The target is an Inovirus-type Gp2 protein from Gammaproteobacteria.

Target sequence: MKEWQTKRPELFAKWVVNHTGSDRYHQLSLPDFTYECQRVLRNSRDNLKRLRNLIQALFERHGCLLVLRVDLGYSQEYGAWIDYETARHHRERLCQQFHTNDLFAHQLGYAWKLEWGMDKGFHYHFVFFFDANRRKEPVTLSKRIGELWAQSITGKQGDYHNCNRNAENIYVQNAMGEIAYHDLTKRGYLDTAIRYLIKVDDCAALRVPGRSFQTSPIPRPLQGARLGRPRQY

Starting minibinder: MENYIEAIKNFIRVILKASGLSEEEIEKVLEKLNPDDSFEDIAKKVESGIDKMPTESDEDKEDYKENSKKLIYLYLEFIEFKMQ

Backbone model:
Amino acid sequence: MKEWQTKRPELFAKWVVNHTGSDRYHQLSLPDFTYECQRVLRNSRDNLKRLRNLIQALFERHGCLLVLRVDLGYSQEYGAWIDYETARHHRERLCQQFHTNDLFAHQLGYAWKLEWGMDKGFHYHFVFFFDANRRKEPVTLSKRIGELWAQSITGKQGDYHNCNRNAENIYVQNAMGEIAYHDLTKRGYLDTAIRYLIKVDDCAALRVPGRSFQTSPIPRPLQGARLGRPRQY
Amino acid sequence: MENYIEAIKNFIRVILKASGLSEEEIEKVLEKLNPDDSFEDIAKKVESGIDKMPTESDEDKEDYKENSKKLIYLYLEFIEFKMQ
């Protein structure tokens, strides 16, 4: 028996039981599977371009960004029973608070990628951008966002992880915190981090039955506007 | 296994179209594919085509190669699963 037959059927069966009750993945025709792969590859390129354009637009308007990476998911106890629609509703509830909850004061933008894992089910990789002249304490802010998700948004079904879970992951750590518009080294680390976030890994996007990536709107270009004050470091 | 080679070529064509390669470069890659190719052989041939991807960024090419390699592997497993 081929190795993939013993490894993949077990993993796929567990996924089906945890999320759908049916084997939809195995029912795709070869053309439908090909189409889904084409969609994933095309979207990955477009998504990376969109996120790069957002970051560029933010640095054109702000001298320093406070960048946060927060992973928002579900506890192992509940993750197996959380379907896509539930995860989508929780993310929508979180995003609705960006304009009404003081926790998100001075937020300039965001991006998220939805992924699925065998152990914990769905989880969102979030990147937040705040005005670094107005917000400080990236670790504390990330914890408060995680607690809002875990305790309030998900009704105690969620968990969260600081992106610094692995101390040897230097790019993740160097992409968090204050990044000045002229700090090309830190901006390079941020670009590496967003490439990793967008990268198609284990074809998880094929298992997400809806939107798996979104950014906040990209600010319109400045048109003839007079710059009012100097950029700040 | 004639039906499989044409299906594999069509899948590779789709991947390479999404990279932005010209039809000429895509056909050059497809012409090199043989029914006897292993996964590794197919991946190397596709990666050499992706080196000609119309982008200025070497990192973007490497990301596309990595993603394409993963999808090729899953497609080959999917074919074998369907043929059981």

Every structure and binding outcome here comes from prediction, and none has been measured.

What happens when the binder takes the mutation F78L, in helix 4? The candidate is predicted to bind much more tightly and becomes the parent, the design on which further mutations are made. F78 lies against target L28, L30 and F33; leucine keeps L30 and F33 and trades L28 for H26. Binder Y4 and I79 also reach target L30, and binder F11 reaches target F33. The smaller hydrophobic side chain probably lets its neighbors settle onto this patch.

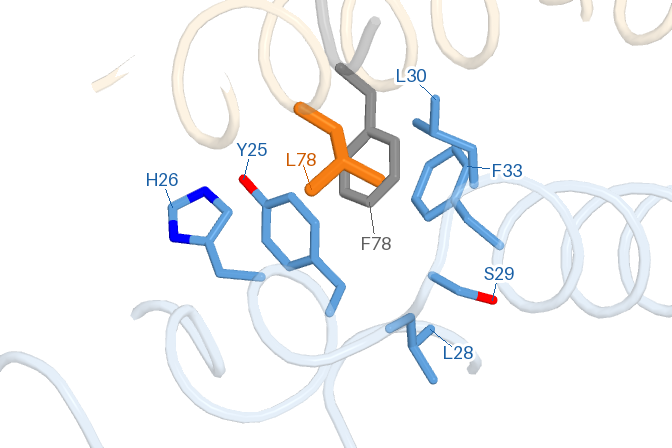
F78L, with the old side chain in gray, the new one in orange, and target Y25, H26, L28, S29, L30 and F33 in blue. Only one of the repeated predictions is pictured each time, with dashes for its possible hydrogen bonds; the text counts only contacts that most of the models share.

How does V14S, in helix 1, fare? Computed binding goes up, and the mutation is kept. Valine touches target T34 and Q38, whereas serine rests against Q38 and hydrogen-bonds to it through the binder's backbone. A smaller side chain may let the helix approach this polar spot more closely.

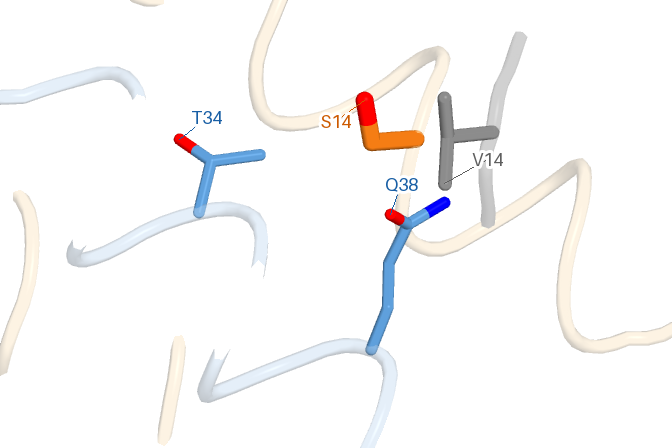
V14S beside target T34 and Q38.

What does S19W do in the same helix? It is disfavored by the calculation, so S19 stays. Serine only grazes target R45, while tryptophan lies against both L41 and R45. Binder A18 gains target L41 too, but binder Y64 loses it and binder L74 loses target F33. The bulky ring seems to win its contacts at the expense of helix 4.

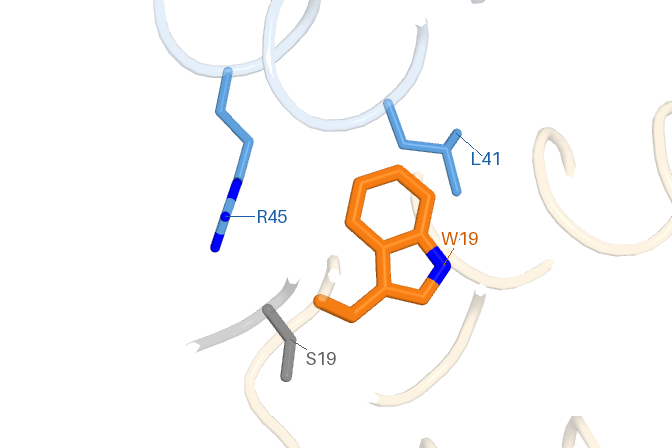
S19W with target L41 and R45.

What if F11T and S14F in helix 1 are combined with N67H and L71M in helix 4? This candidate is expected to be a far weaker binder and is dropped. In the parent, F11 covers target T34 and C37, S14 meets Q38, and L71 covers C37 and L41. Binder N67 hydrogen-bonds to target S44 and the V200 backbone. The candidate cannot be placed reliably on the target, and no single mutation can be blamed.

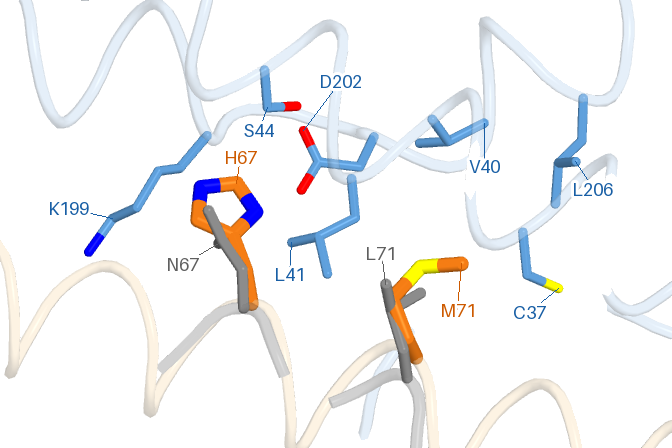
N67H and L71M among target C37, V40, L41, S44, K199, D202 and L206.

How does Y4H, in helix 1, compare with the parent? Computed binding is essentially unchanged, and Y4 is retained. Tyrosine touches target L30, while histidine finds no lasting partner. That contact appears dispensable, perhaps because helix 4 also covers L30.

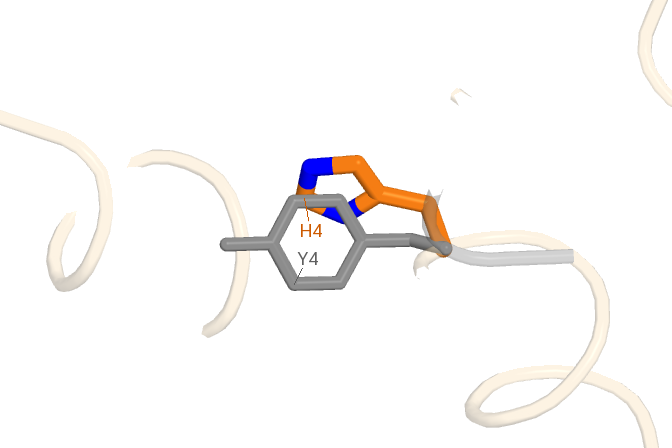
Y4H, with the old binder laid onto the new pose and no target residue near enough to draw.

What comes of I15K in helix 1 together with Y64W, N67F and I79M in helix 4? Computed binding goes down sharply, and the parent stands. Parent I15 contacts target L41, Y64 contacts L41 and R45, N67 bonds to S44 and V200, and I79 touches L30. No trustworthy arrangement emerges for the candidate. A charge beside hydrophobic L41 could be costly, as could the larger rings, but these effects cannot be separated.

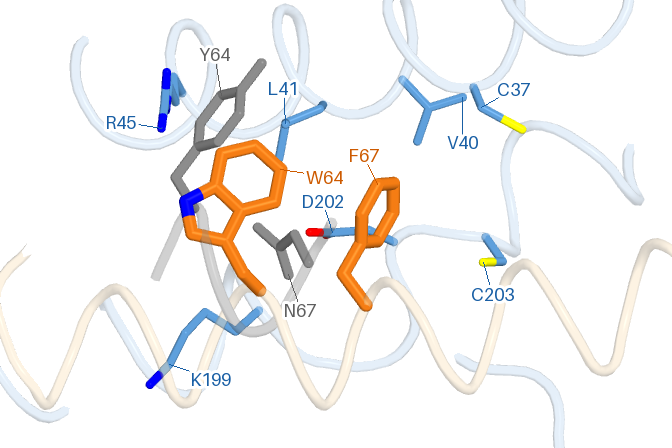
N67F and Y64W with target C37, V40, L41, R45, K199, D202 and C203.

What is the effect of F11S, in helix 1, on its own? It is strongly disfavored by the calculation, and F11 stays. The phenyl ring lies across target T34 and C37, and with serine the binder has no dependable position. Since nothing else is mutated, this suggests that the large nonpolar ring anchors helix 1.

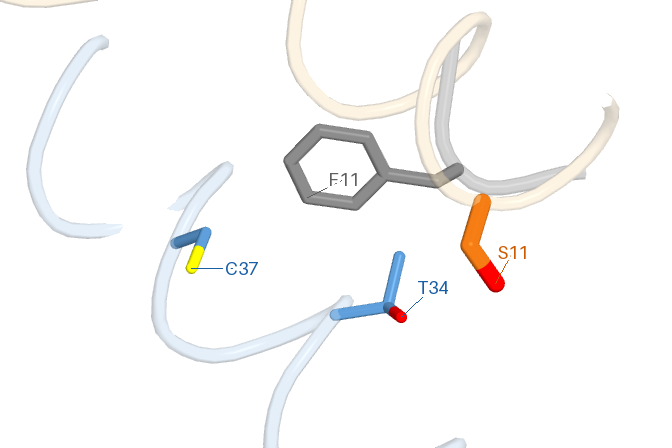
F11S next to target T34 and C37.

Where does N67M, in helix 4, leave the design? It is predicted to bind about as tightly as the parent, which keeps N67. Asparagine hydrogen-bonds to target S44 and the V200 backbone; methionine instead fits against target V40, L41 and D202. The new packing plausibly makes up for the lost hydrogen bonds.

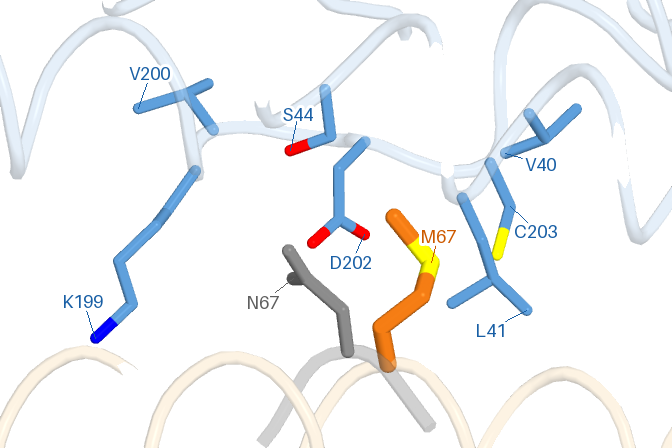
N67M amid target V40, L41, S44, K199, V200, D202 and C203.

What follows from E59R, D60E, Y64R and E77R, all in helix 4? The candidate is predicted to bind more weakly and is set aside. In the parent, E59 touches target R195, D60 forms a salt bridge with R45, and Y64 lies on L41 and R45.

The candidate sits differently. Its R59 pairs with target D71 and bonds to H161, and its E60 pairs with target R69 and bonds to Y171, but each also nears a like charge, target K120 and D71 respectively. Binder R64 touches target V200, and position 77 has no stable contact in either design. The added positive charge may suit the original, arginine-rich site poorly, though no mutation is isolated.

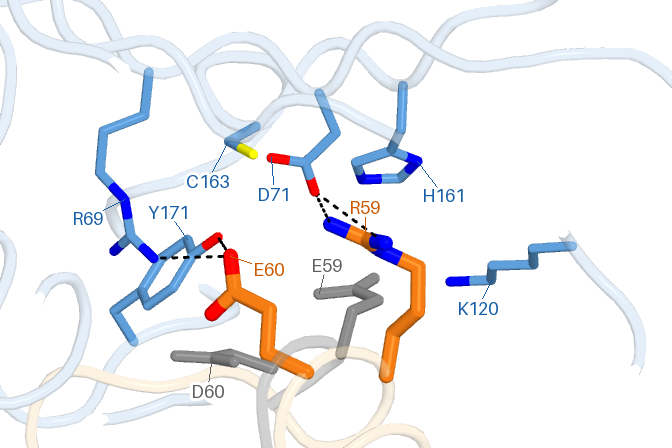
E59R and D60E with target R69, D71, K120, H161, C163 and Y171, the old binder laid onto the new pose.

How about A18E in helix 1, along with Y64M, E66D and S68A in helix 4? This candidate is favored by the calculation, and all four mutations pass into the parent. Where A18 only brushes target R45, E18 lies along Q38, L41 and R42, forms salt bridges with R42 and R45, and bonds to R45 through its own backbone. Binder D66 pairs with target K199, whereas E66 has no regular partner.

Binder M64 lacks the tyrosine's contacts with target L41 and R45, and A68 loses a faint touch on L41. Elsewhere, binder D60 gains a salt bridge to target R195 as E59 stops packing there, and binder N67 reaches target L41. Matching acids to the target's basic residues is a likely explanation, but the credit belongs to the set.

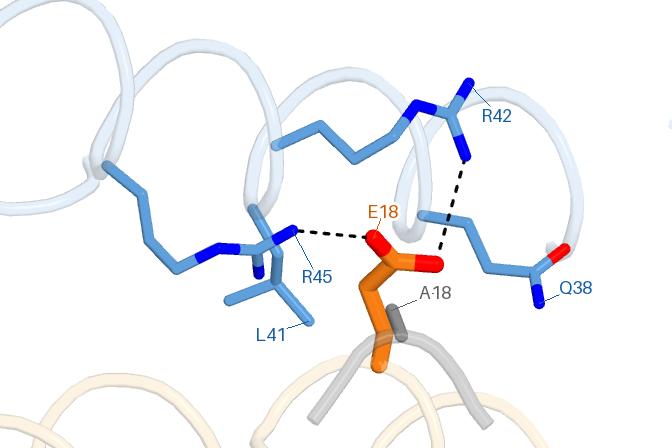
A18E with target Q38, L41, R42 and R45.

What does proline do in helix 1, as F11P? The result is expected to be a much weaker binder and is discarded. In this parent F11 spans target F33, T34 and C37, while the candidate yields no credible complex. Proline may distort the helix, but serine also fares badly here, so loss of the ring is the simpler shared explanation.

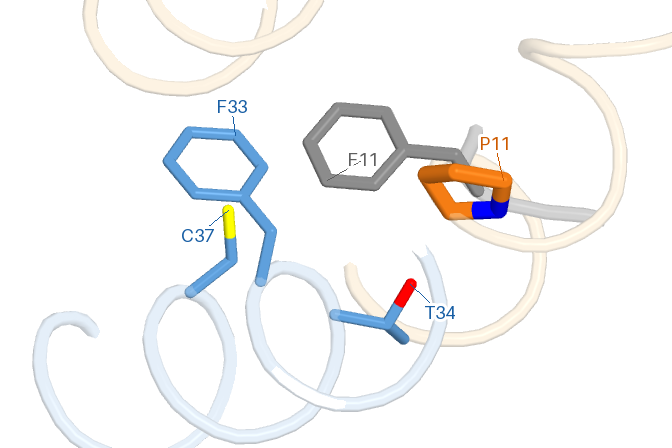
F11P beside target F33, T34 and C37.

What does proline do in helix 4, as E59P? Computed binding goes up, and this candidate becomes the parent. The backbone of E59 hydrogen-bonds to target R195, whereas proline rests against that arginine. Binder I15 gains target C37, D60 gains a salt bridge with target R52, and M64 picks up target L41 as N67 lets it go. Proline is often comfortable early in a helix, and its rigidity may help position the residues that follow.

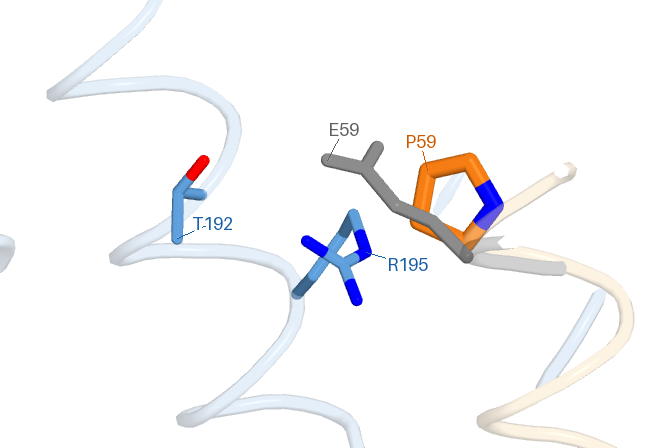
E59P near target T192 and R195.

How does the same position respond to P59I? The calculation disfavors it heavily, so proline remains. P59 lies against target R195, but the isoleucine candidate has no reliable placement, so its contacts cannot explain the drop. Hydrophobicity alone seems insufficient, which fits a role for proline's backbone geometry.

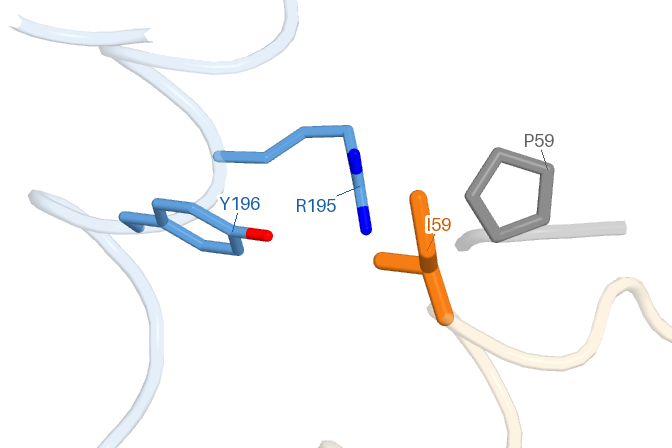
P59I with target R195 and Y196, the candidate laid onto the parent's pose.

What happens with S14L, in helix 1? It is predicted to bind far more weakly, and S14 is kept. In this parent serine only skims target T34 and Q38. Leucine presses on Q38 and L41, but the binder shifts: its E18 stops packing against target Q38 and R42, and its N67 loses the hydrogen bond to the target's V200 backbone. Together with serine's advantage over valine, this suggests that position 14 has little room.

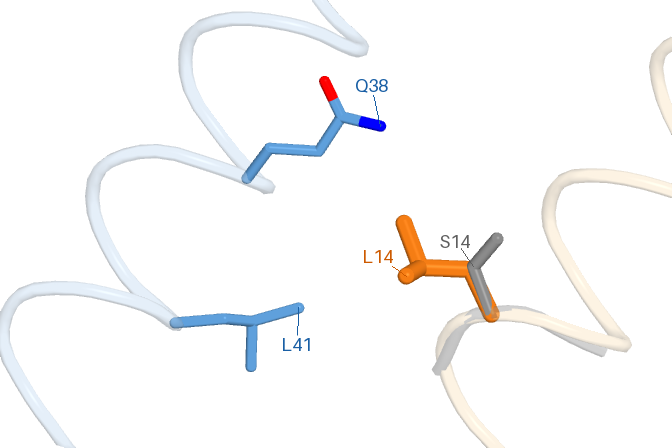
S14L with target Q38 and L41, the old binder laid onto the new pose.

How does D60Y, in helix 4, turn out? Computed binding goes down steeply, and D60 stays. Aspartate forms salt bridges with target R52 and R195, while tyrosine makes only glancing contact with R45 and R195. Binder N67 also moves its hydrogen bond and packing from target V200 to D202. Losing the charge pairing is the probable cause.

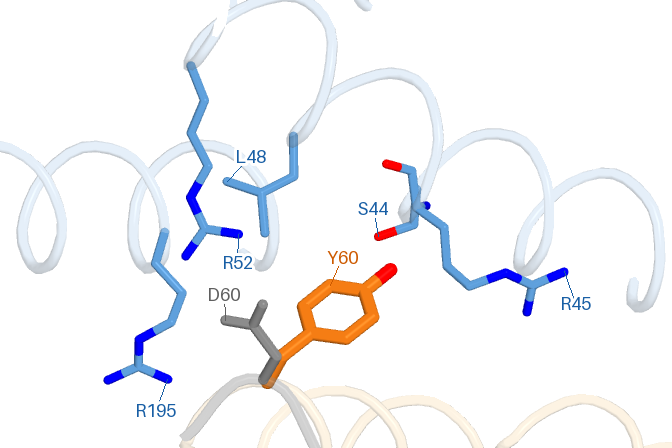
D60Y among target S44, R45, L48, R52 and R195.

The best design overall carries V14S, A18E, E59P, Y64M, E66D, S68A and F78L, and is predicted to bind much more tightly than the starting minibinder.

Final sequence: MENYIEAIKNFIRSILKESGLSEEEIEKVLEKLNPDDSFEDIAKKVESGIDKMPTESDPDKEDMKDNAKKLIYLYLELIEFKMQ

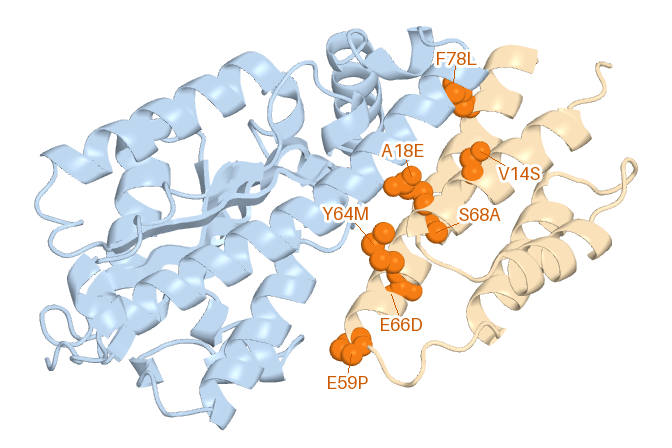
The final complex, with the target in pale blue, the binder in pale orange and the side chains that differ from the start as orange spheres.

Against this target, the predictions favor a hydrophobic face on binder helices 1 and 4, bordered by acids. Binder F11 supplies a large ring over target F33, T34 and C37. Binder I15 and L71 cover target C37 and L41, though neither is tested alone. At the target's H26, L30 and F33 patch, leucine is preferred to phenylalanine at binder position 78, with Y75 and I79 alongside.

The target's basic residues are met by acidic side chains: binder E18 faces R42 and R45, D60 faces R52 and R195, and D63 and D66 face K199. Of these, only D60 is supported by a single mutation. The predictions also favor a small serine at binder position 14 and proline at 59, while position 67 accepts asparagine or methionine, and position 4 tyrosine or histidine. They argue against bulk at 14 or 19, isoleucine at 59, removing the ring at 11 or the acid at 60, and, less certainly, loading helix 4 with arginines.